# Shaping a minibinder against an IrrE N-terminal-like domain

The starting design is an 83-residue minibinder that lays two helices, a loop and two strands against an IrrE N-terminal-like domain-containing protein from Lactobacillaceae. All structures and binding effects described here are computed, not measured.

Target sequence: MQEIINSLFNYAFDHDIQVTYTDKLLAKTRSFADIPTRSIVINANEPNQRRLPLIIAHEISHVLQCDINDAKLNFSTALKPHYEQKANVNAIDLLIPFYVEEKELYQINVDEFMELFAIPSSWRDICITEMQKTNIS

Starting design: QTILEYLFSILDRLTEADEKNPSPALEALIDKVMTVIALLLQSSQVERDENGKIVLKEADPKPDEKVKKLQEEIEEEFEKLKQ

Co-folded model of the target and the binder:
Amino acid sequence: MQEIINSLFNYAFDHDIQVTYTDKLLAKTRSFADIPTRSIVINANEPNQRRLPLIIAHEISHVLQCDINDAKLNFSTALKPHYEQKANVNAIDLLIPFYVEEKELYQINVDEFMELFAIPSSWRDICITEMQKTNIS
Amino acid sequence: QTILEYLFSILDRLTEADEKNPSPALEALIDKVMTVIALLLQSSQVERDENGKIVLKEADPKPDEKVKKLQEEIEEEFEKLKQ
Repeated sequence: MQEIINSLFNYAFDHDIQVTYTDKLLAKTRSFADIPTRSIVINANEPNQRRLPLIIAHEISHVLQCDINDAKLNFSTALKPHYEQKANVNAIDLLIPFYVEEKELYQINVDEFMELFAIPSSWRDICITEMQKTNIS
Repeated sequence: QTILEYLFSILDRLTEADEKNPSPALEALIDKVMTVIALLLQSSQVERDENGKIVLKEADPKPDEKVKKLQEEIEEEFEKLKQ
């Protein structure tokens, strides 16, 4: 788990994204990306610690979507539903390699992937679609 | 700590209000609040050392005079909008 989190932090740094990882927030407080400062704020008190990789990947993805769309403000990306969906898709794409690493094709199971990272069940179609794009069933 | 909880509560209220009735003034204020929160938490930034190793920074920093001025500005603008 910590190795995956560190890999995601390195990925953020490789894309010039600043990372704040803090235990000073209430457990219910959501993590977020701040576009003007090009940073992500991650709540270390997340009640479901297995979900931290998804949360981190999601916030990184908001910043990357702004780069693609040349968006400069939080409001144009993180707070709009279609940008949220794009961030969800990209977040899944960032996590898939950590699951499929050193696995044969017959060992790959979408529900196992979702359980590993505590991915919400409502995201199952996204997970299936993105795993199929990488020739992973 | 308490100021962070206050800013997050403001953020929640502004976001809800903008969802119901989008406005450029609300959206600009939302952006200010998010950025102030991020600036307040910069002392908790993760760093990468010269060898590429991830270092978790434990810090008890703050607040910059610039940040305090922005916080006061947000409170004033938020109170106006509650009218």

On the binder's first helix, F8 rests against target L25, T29 and F32. The second helix runs across target F75, N74, F32 and D34. Binder S44 and V46 pair through backbone hydrogen bonds with the target strand carrying V19 and Y21, while binder V46 and I54 cover target F9 and F13.

Each design makes replacements in the template, meaning the best design so far, and is compared with it.

## The strands and the second helix

The R48L variant is predicted to engage the target far less strongly than the template. On the first strand, R48 lies against target F13, hydrogen-bonds to N10 and forms a salt bridge with D14. Leucine cannot supply those polar interactions, a plausible cause, although the variant cannot be placed reliably on the target.

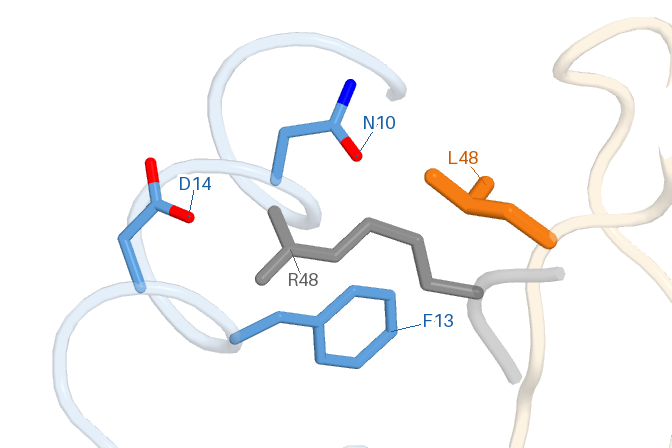
R48L beside target N10, F13 and D14, with the old side chain gray, the new one orange and target residues blue. Each close-up shows one of several predicted models, with close polar atoms joined by dashes; the discussion ignores those that don't recur across predictions.

If T35S were made, binding would probably be severely compromised. T35, on the second helix, hydrogen-bonds to target D34 through both backbone and side chain. Serine keeps the hydroxyl but lacks the methyl group, which may help orient it in this arrangement. No dependable model of the complex emerges to confirm that.

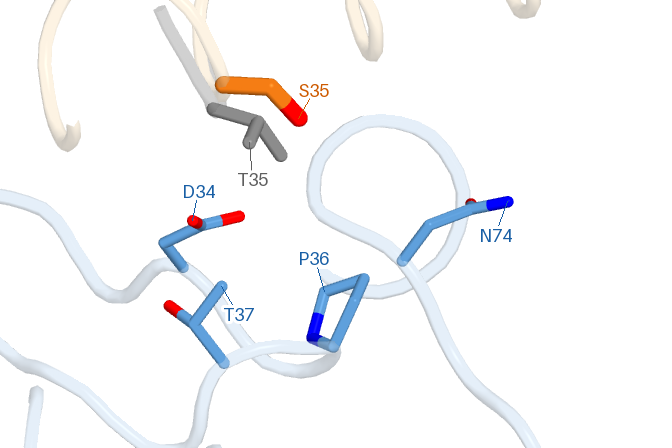
T35S with target D34, P36, T37 and N74.

Provided T15V, S44G and L56Y are present, the binder's hold is expected to loosen. V15 on the first helix reaches target L79, and Y56 on the second strand meets target F9 and Y21 while hydrogen-bonding to Q2 and N6. In the loop, G44 keeps its backbone bond to target Y21 but loses contact with T22. Glycine's flexibility might outweigh the gains, but the effects cannot be separated.

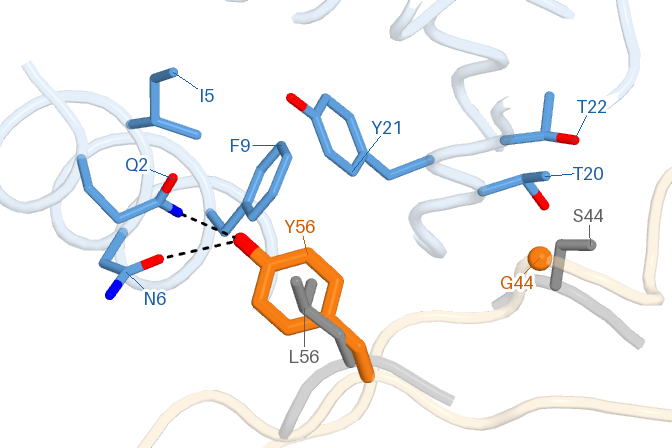
L56Y and S44G with target Q2, N6, F9, Y21 and T22.

L39M versus the template: much weaker predicted binding. L39, on the second helix, only grazes target T37, and the methionine variant has no trustworthy placement. So slight a contact does not explain so large a loss.

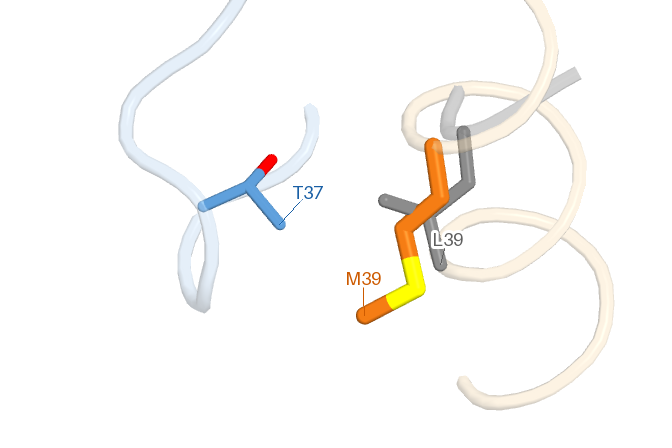
L39M beside target T37.

After E27K and L41A, both on the second helix, the binder is predicted to bind more loosely. Position 27 trades packing against target F75 for a backbone hydrogen bond to S76. Position 41 leaves target T22 for packing and a backbone hydrogen bond with T20. Binder E58 gains a salt bridge to target K24, but binder D31 loses its bond to target F75. Either replacement could be responsible.

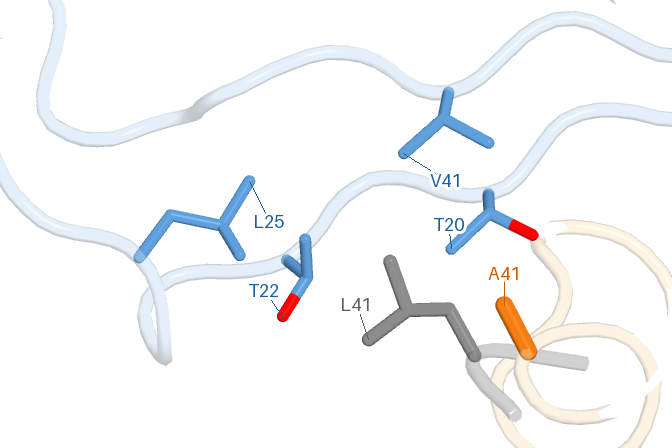
L41A among target T20, T22, L25 and V41.

## The rim and the helical face

Carrying E5R, Q42D and A59R, the binder forms a modelled interaction far weaker than the template's. E5, on the first helix, skims target L26. In the loops, Q42 lies near target Q18 and T20, and A59 near target K24. All three replacements alter charge, and arginine near a lysine could be repulsive, but without a reliable arrangement the cause remains open.

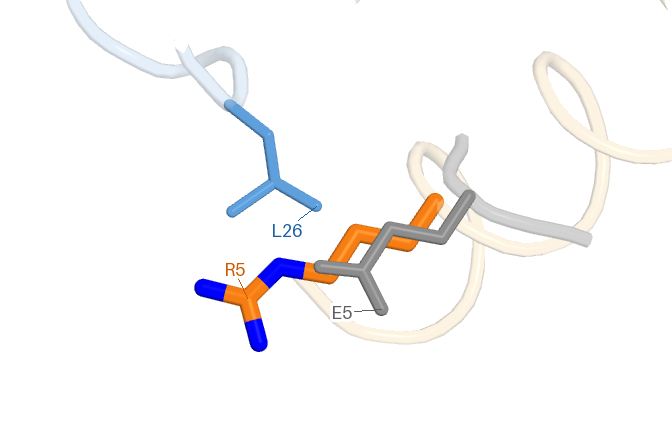
E5R beside target L26.

The variant with V33T and L41A is predicted to engage the target less strongly than the template. Position 33, on the second helix, makes no lasting target contact with either side chain. A41 again exchanges target T22 for T20, which casts suspicion on the shortened side chain without isolating it.

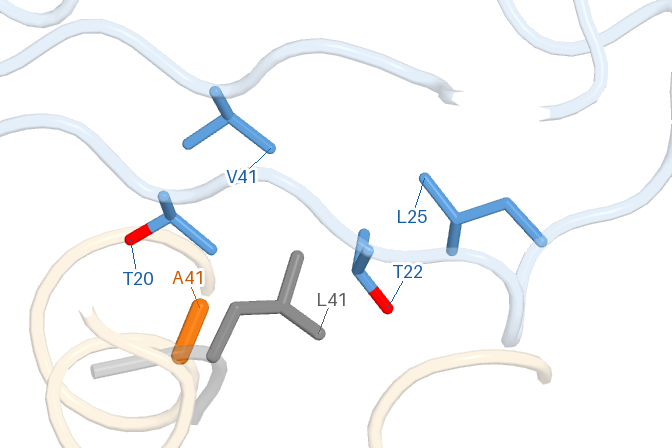
L41A with target T20, T22, L25 and V41.

If M34Q, E47S and L56Y were made, predicted binding would improve. On the second helix, Q34 keeps methionine's contact with target F32 but gives up N74. Position 47, on the first strand, still only brushes target F13. Where L56 had no steady partner, Y56 sets its ring against target F9 and Y21 and hydrogen-bonds to Q2 and N6. Binder L11 also reaches target F32, and binder E19 forms a salt bridge with target R30.

Tyrosine suits an aromatic patch with a polar border, but it made the same contacts in an earlier, poorer design, so credit belongs to the combination. This design becomes the template.

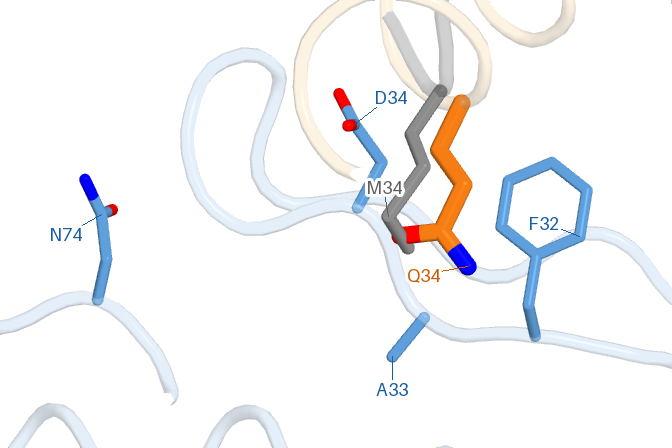
M34Q with target F32, A33, D34 and N74.

Provided F8Y and P22R are present, the predicted hold stays about the same. On the first helix, Y8 keeps target L25 but loses T29 and F32. Loop residue R22 reaches target P81, whereas proline only skimmed T77. Losses and gains may cancel, and neither replacement is kept.

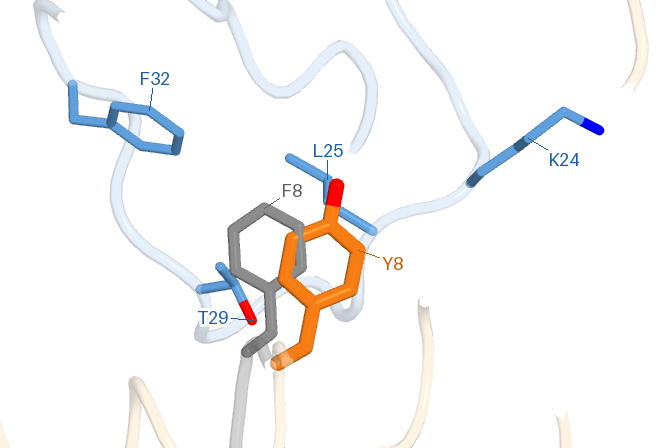
F8Y with target K24, L25, T29 and F32.

L41A alone versus the template: weaker in prediction. In this template L41 lies against target T20. Alanine retains that contact and even adds a backbone hydrogen bond, so the loss suggests that leucine's nonpolar bulk matters, either for covering the target strand or for supporting the binder's helix.

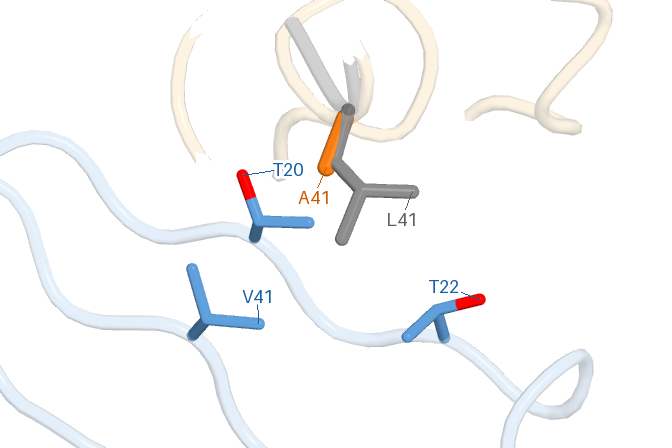
L41A beside target T20, T22 and V41.

After P24M and A38T, both on the second helix, the binder is expected to bind much as before. M24 loses proline's faint touch on target T77. T38 keeps target D34 and extends to T37 and V41, while binder L39 lets go of target T37. There appears to be room for a small branched side chain, but the template stays unchanged.

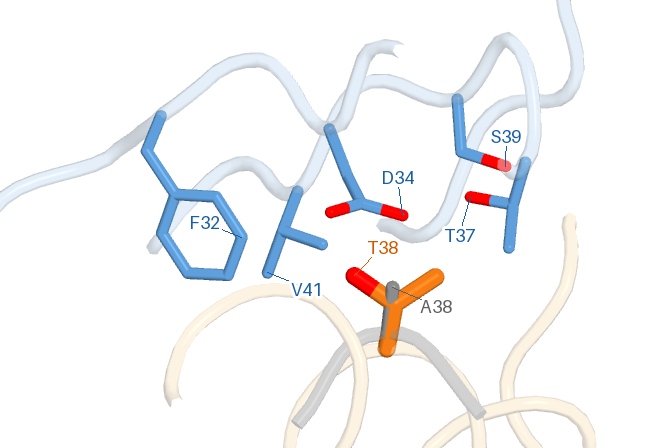
A38T with target F32, D34, T37, S39 and V41.

## The loops and their neighbours

Carrying L11Q, R48K and E58Q, the binder forms an interaction computed to roughly match the template's. Q11 largely withdraws from target F32. K48 still rests on target F13 but lacks arginine's bonds to N10 and D14. In the loop, Q58 removes a negative charge near target D23, which may offset those losses. Arginine's bonds therefore seem dispensable in this combination, where position 48, unlike in R48L, remains long and positive. None of these replacements is carried forward.

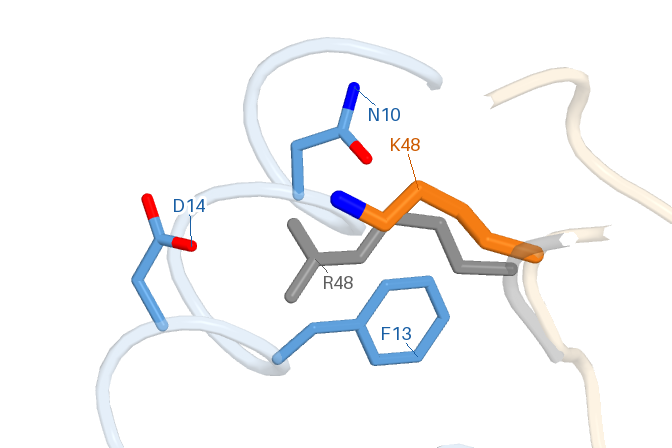
R48K with target N10, F13 and D14.

The A59L variant is predicted to engage the target more strongly than the template. The loop residue itself makes little contact, passing close to target K24 as alanine and T20 as leucine. However, the whole binder shifts. On the first helix, F8 gains target T22, L11 gains target T29, and D12 gains target L25. Binder E19 loses its salt bridge to target R30, and binder T35 its hydrogen bonds to target D34. The benefit thus seems indirect, perhaps arising from better seating of the first helix. This design becomes the template.

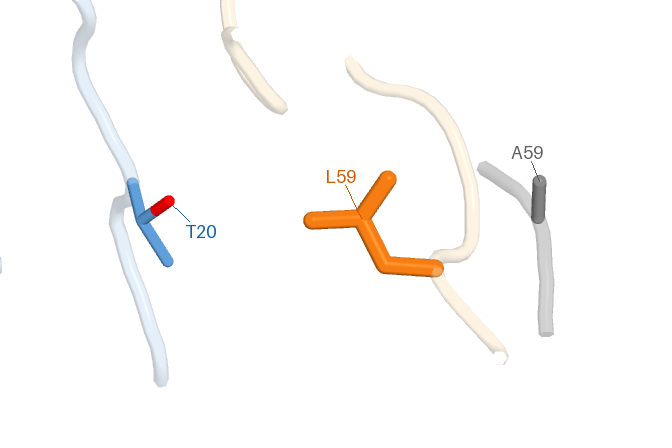
A59L near target T20, with the old binder laid onto the new pose.

If L26V and S43E were made, the modelled binding would improve. Binder position 26, on the second helix, has no persistent target contact before or after, and loop position 43 stays at the fringe of target Q18 and T20. The contacts do not explain the gain. Both replacements enter the template.

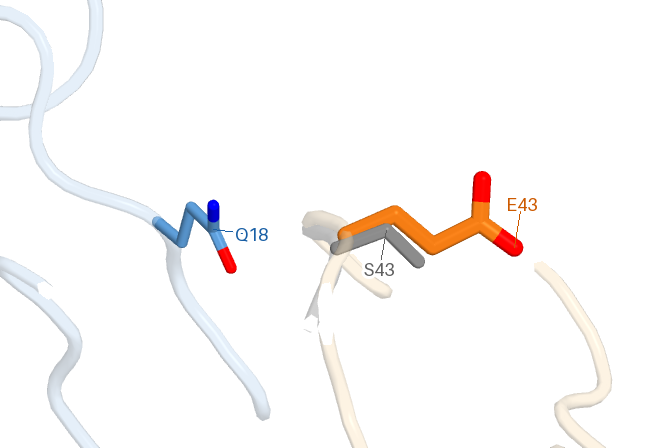
S43E beside target Q18.

## The two helices

Provided E5W, F8Y and E43F are present, the binder's hold is predicted to loosen. W5 only grazes target K24, as glutamate did, and F43 hardly reaches target Q18, so both large rings find little to cover. Y8 keeps target T22, K24 and L25 but loses V41, and binder V46 loses target Y21. The reduced packing may account for the result, though no single replacement can be blamed.

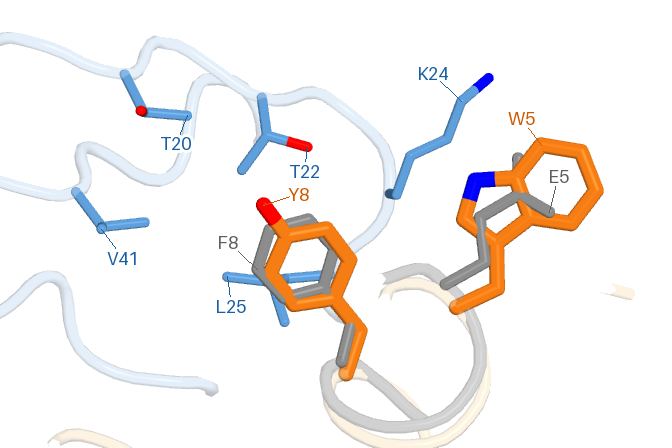
F8Y and E5W with target T20, T22, K24, L25 and V41.

T35S versus the present template: about equivalent in prediction, and it is not kept. Threonine and serine now both make only glancing contact with target D34. The same replacement was very costly when T35 hydrogen-bonded to that aspartate, suggesting that a position's tolerance depends on how the binder sits.

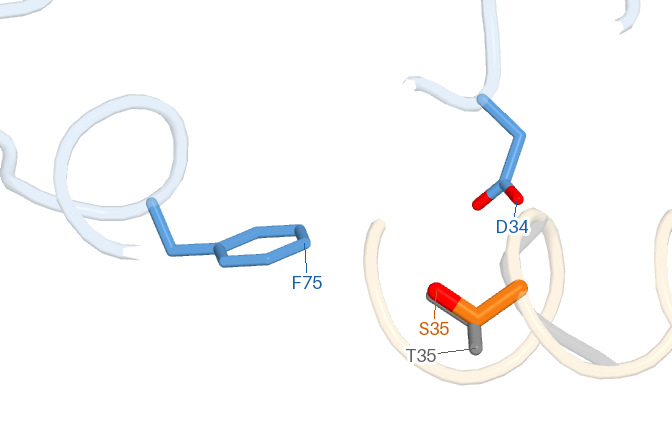
T35S with target D34 and F75.

## The interface as a whole

The best design carries L26V, M34Q, S43E, E47S, L56Y and A59L. It is predicted to bind far better than the starting design, and its interface is modelled with confidence.

Final design: QTILEYLFSILDRLTEADEKNPSPAVEALIDKVQTVIALLLQESQVSRDENGKIVYKELDPKPDEKVKKLQEEIEEEFEKLKQ

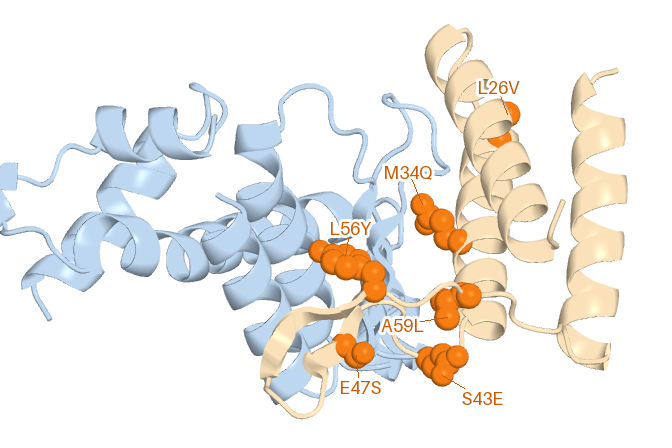
The final complex, with the target pale blue, the binder pale orange and side chains that differ from the start as orange spheres.

The predictions favor a binder that pairs its backbone with the target strand at V19 and covers target F9, F13 and Y21 with nonpolar or aromatic side chains, here V46, I54 and Y56. Beside them, a long positive residue at binder position 48 suits target F13 and D14.

On the first helix, the favored design sets hydrophobic F8 against target T22, K24, L25 and V41, and L11 against target T29 and F32. Acidic residues border these: D12 hydrogen-bonds to target T29 and the backbone of target L26, and E19 pairs with target K28. On the second helix, Q34 and I37 cover target F32, a small residue at 38 meets target D34, and leucine is preferred to alanine at 41.

The predictions argue against leucine at binder position 48, methionine at 39, and serine at 35 while that position bonds to target D34. More tentatively, because they come in combinations, they discourage glycine at 44, large aromatics at 5 and 43, and the joint charge changes at 5, 42 and 59.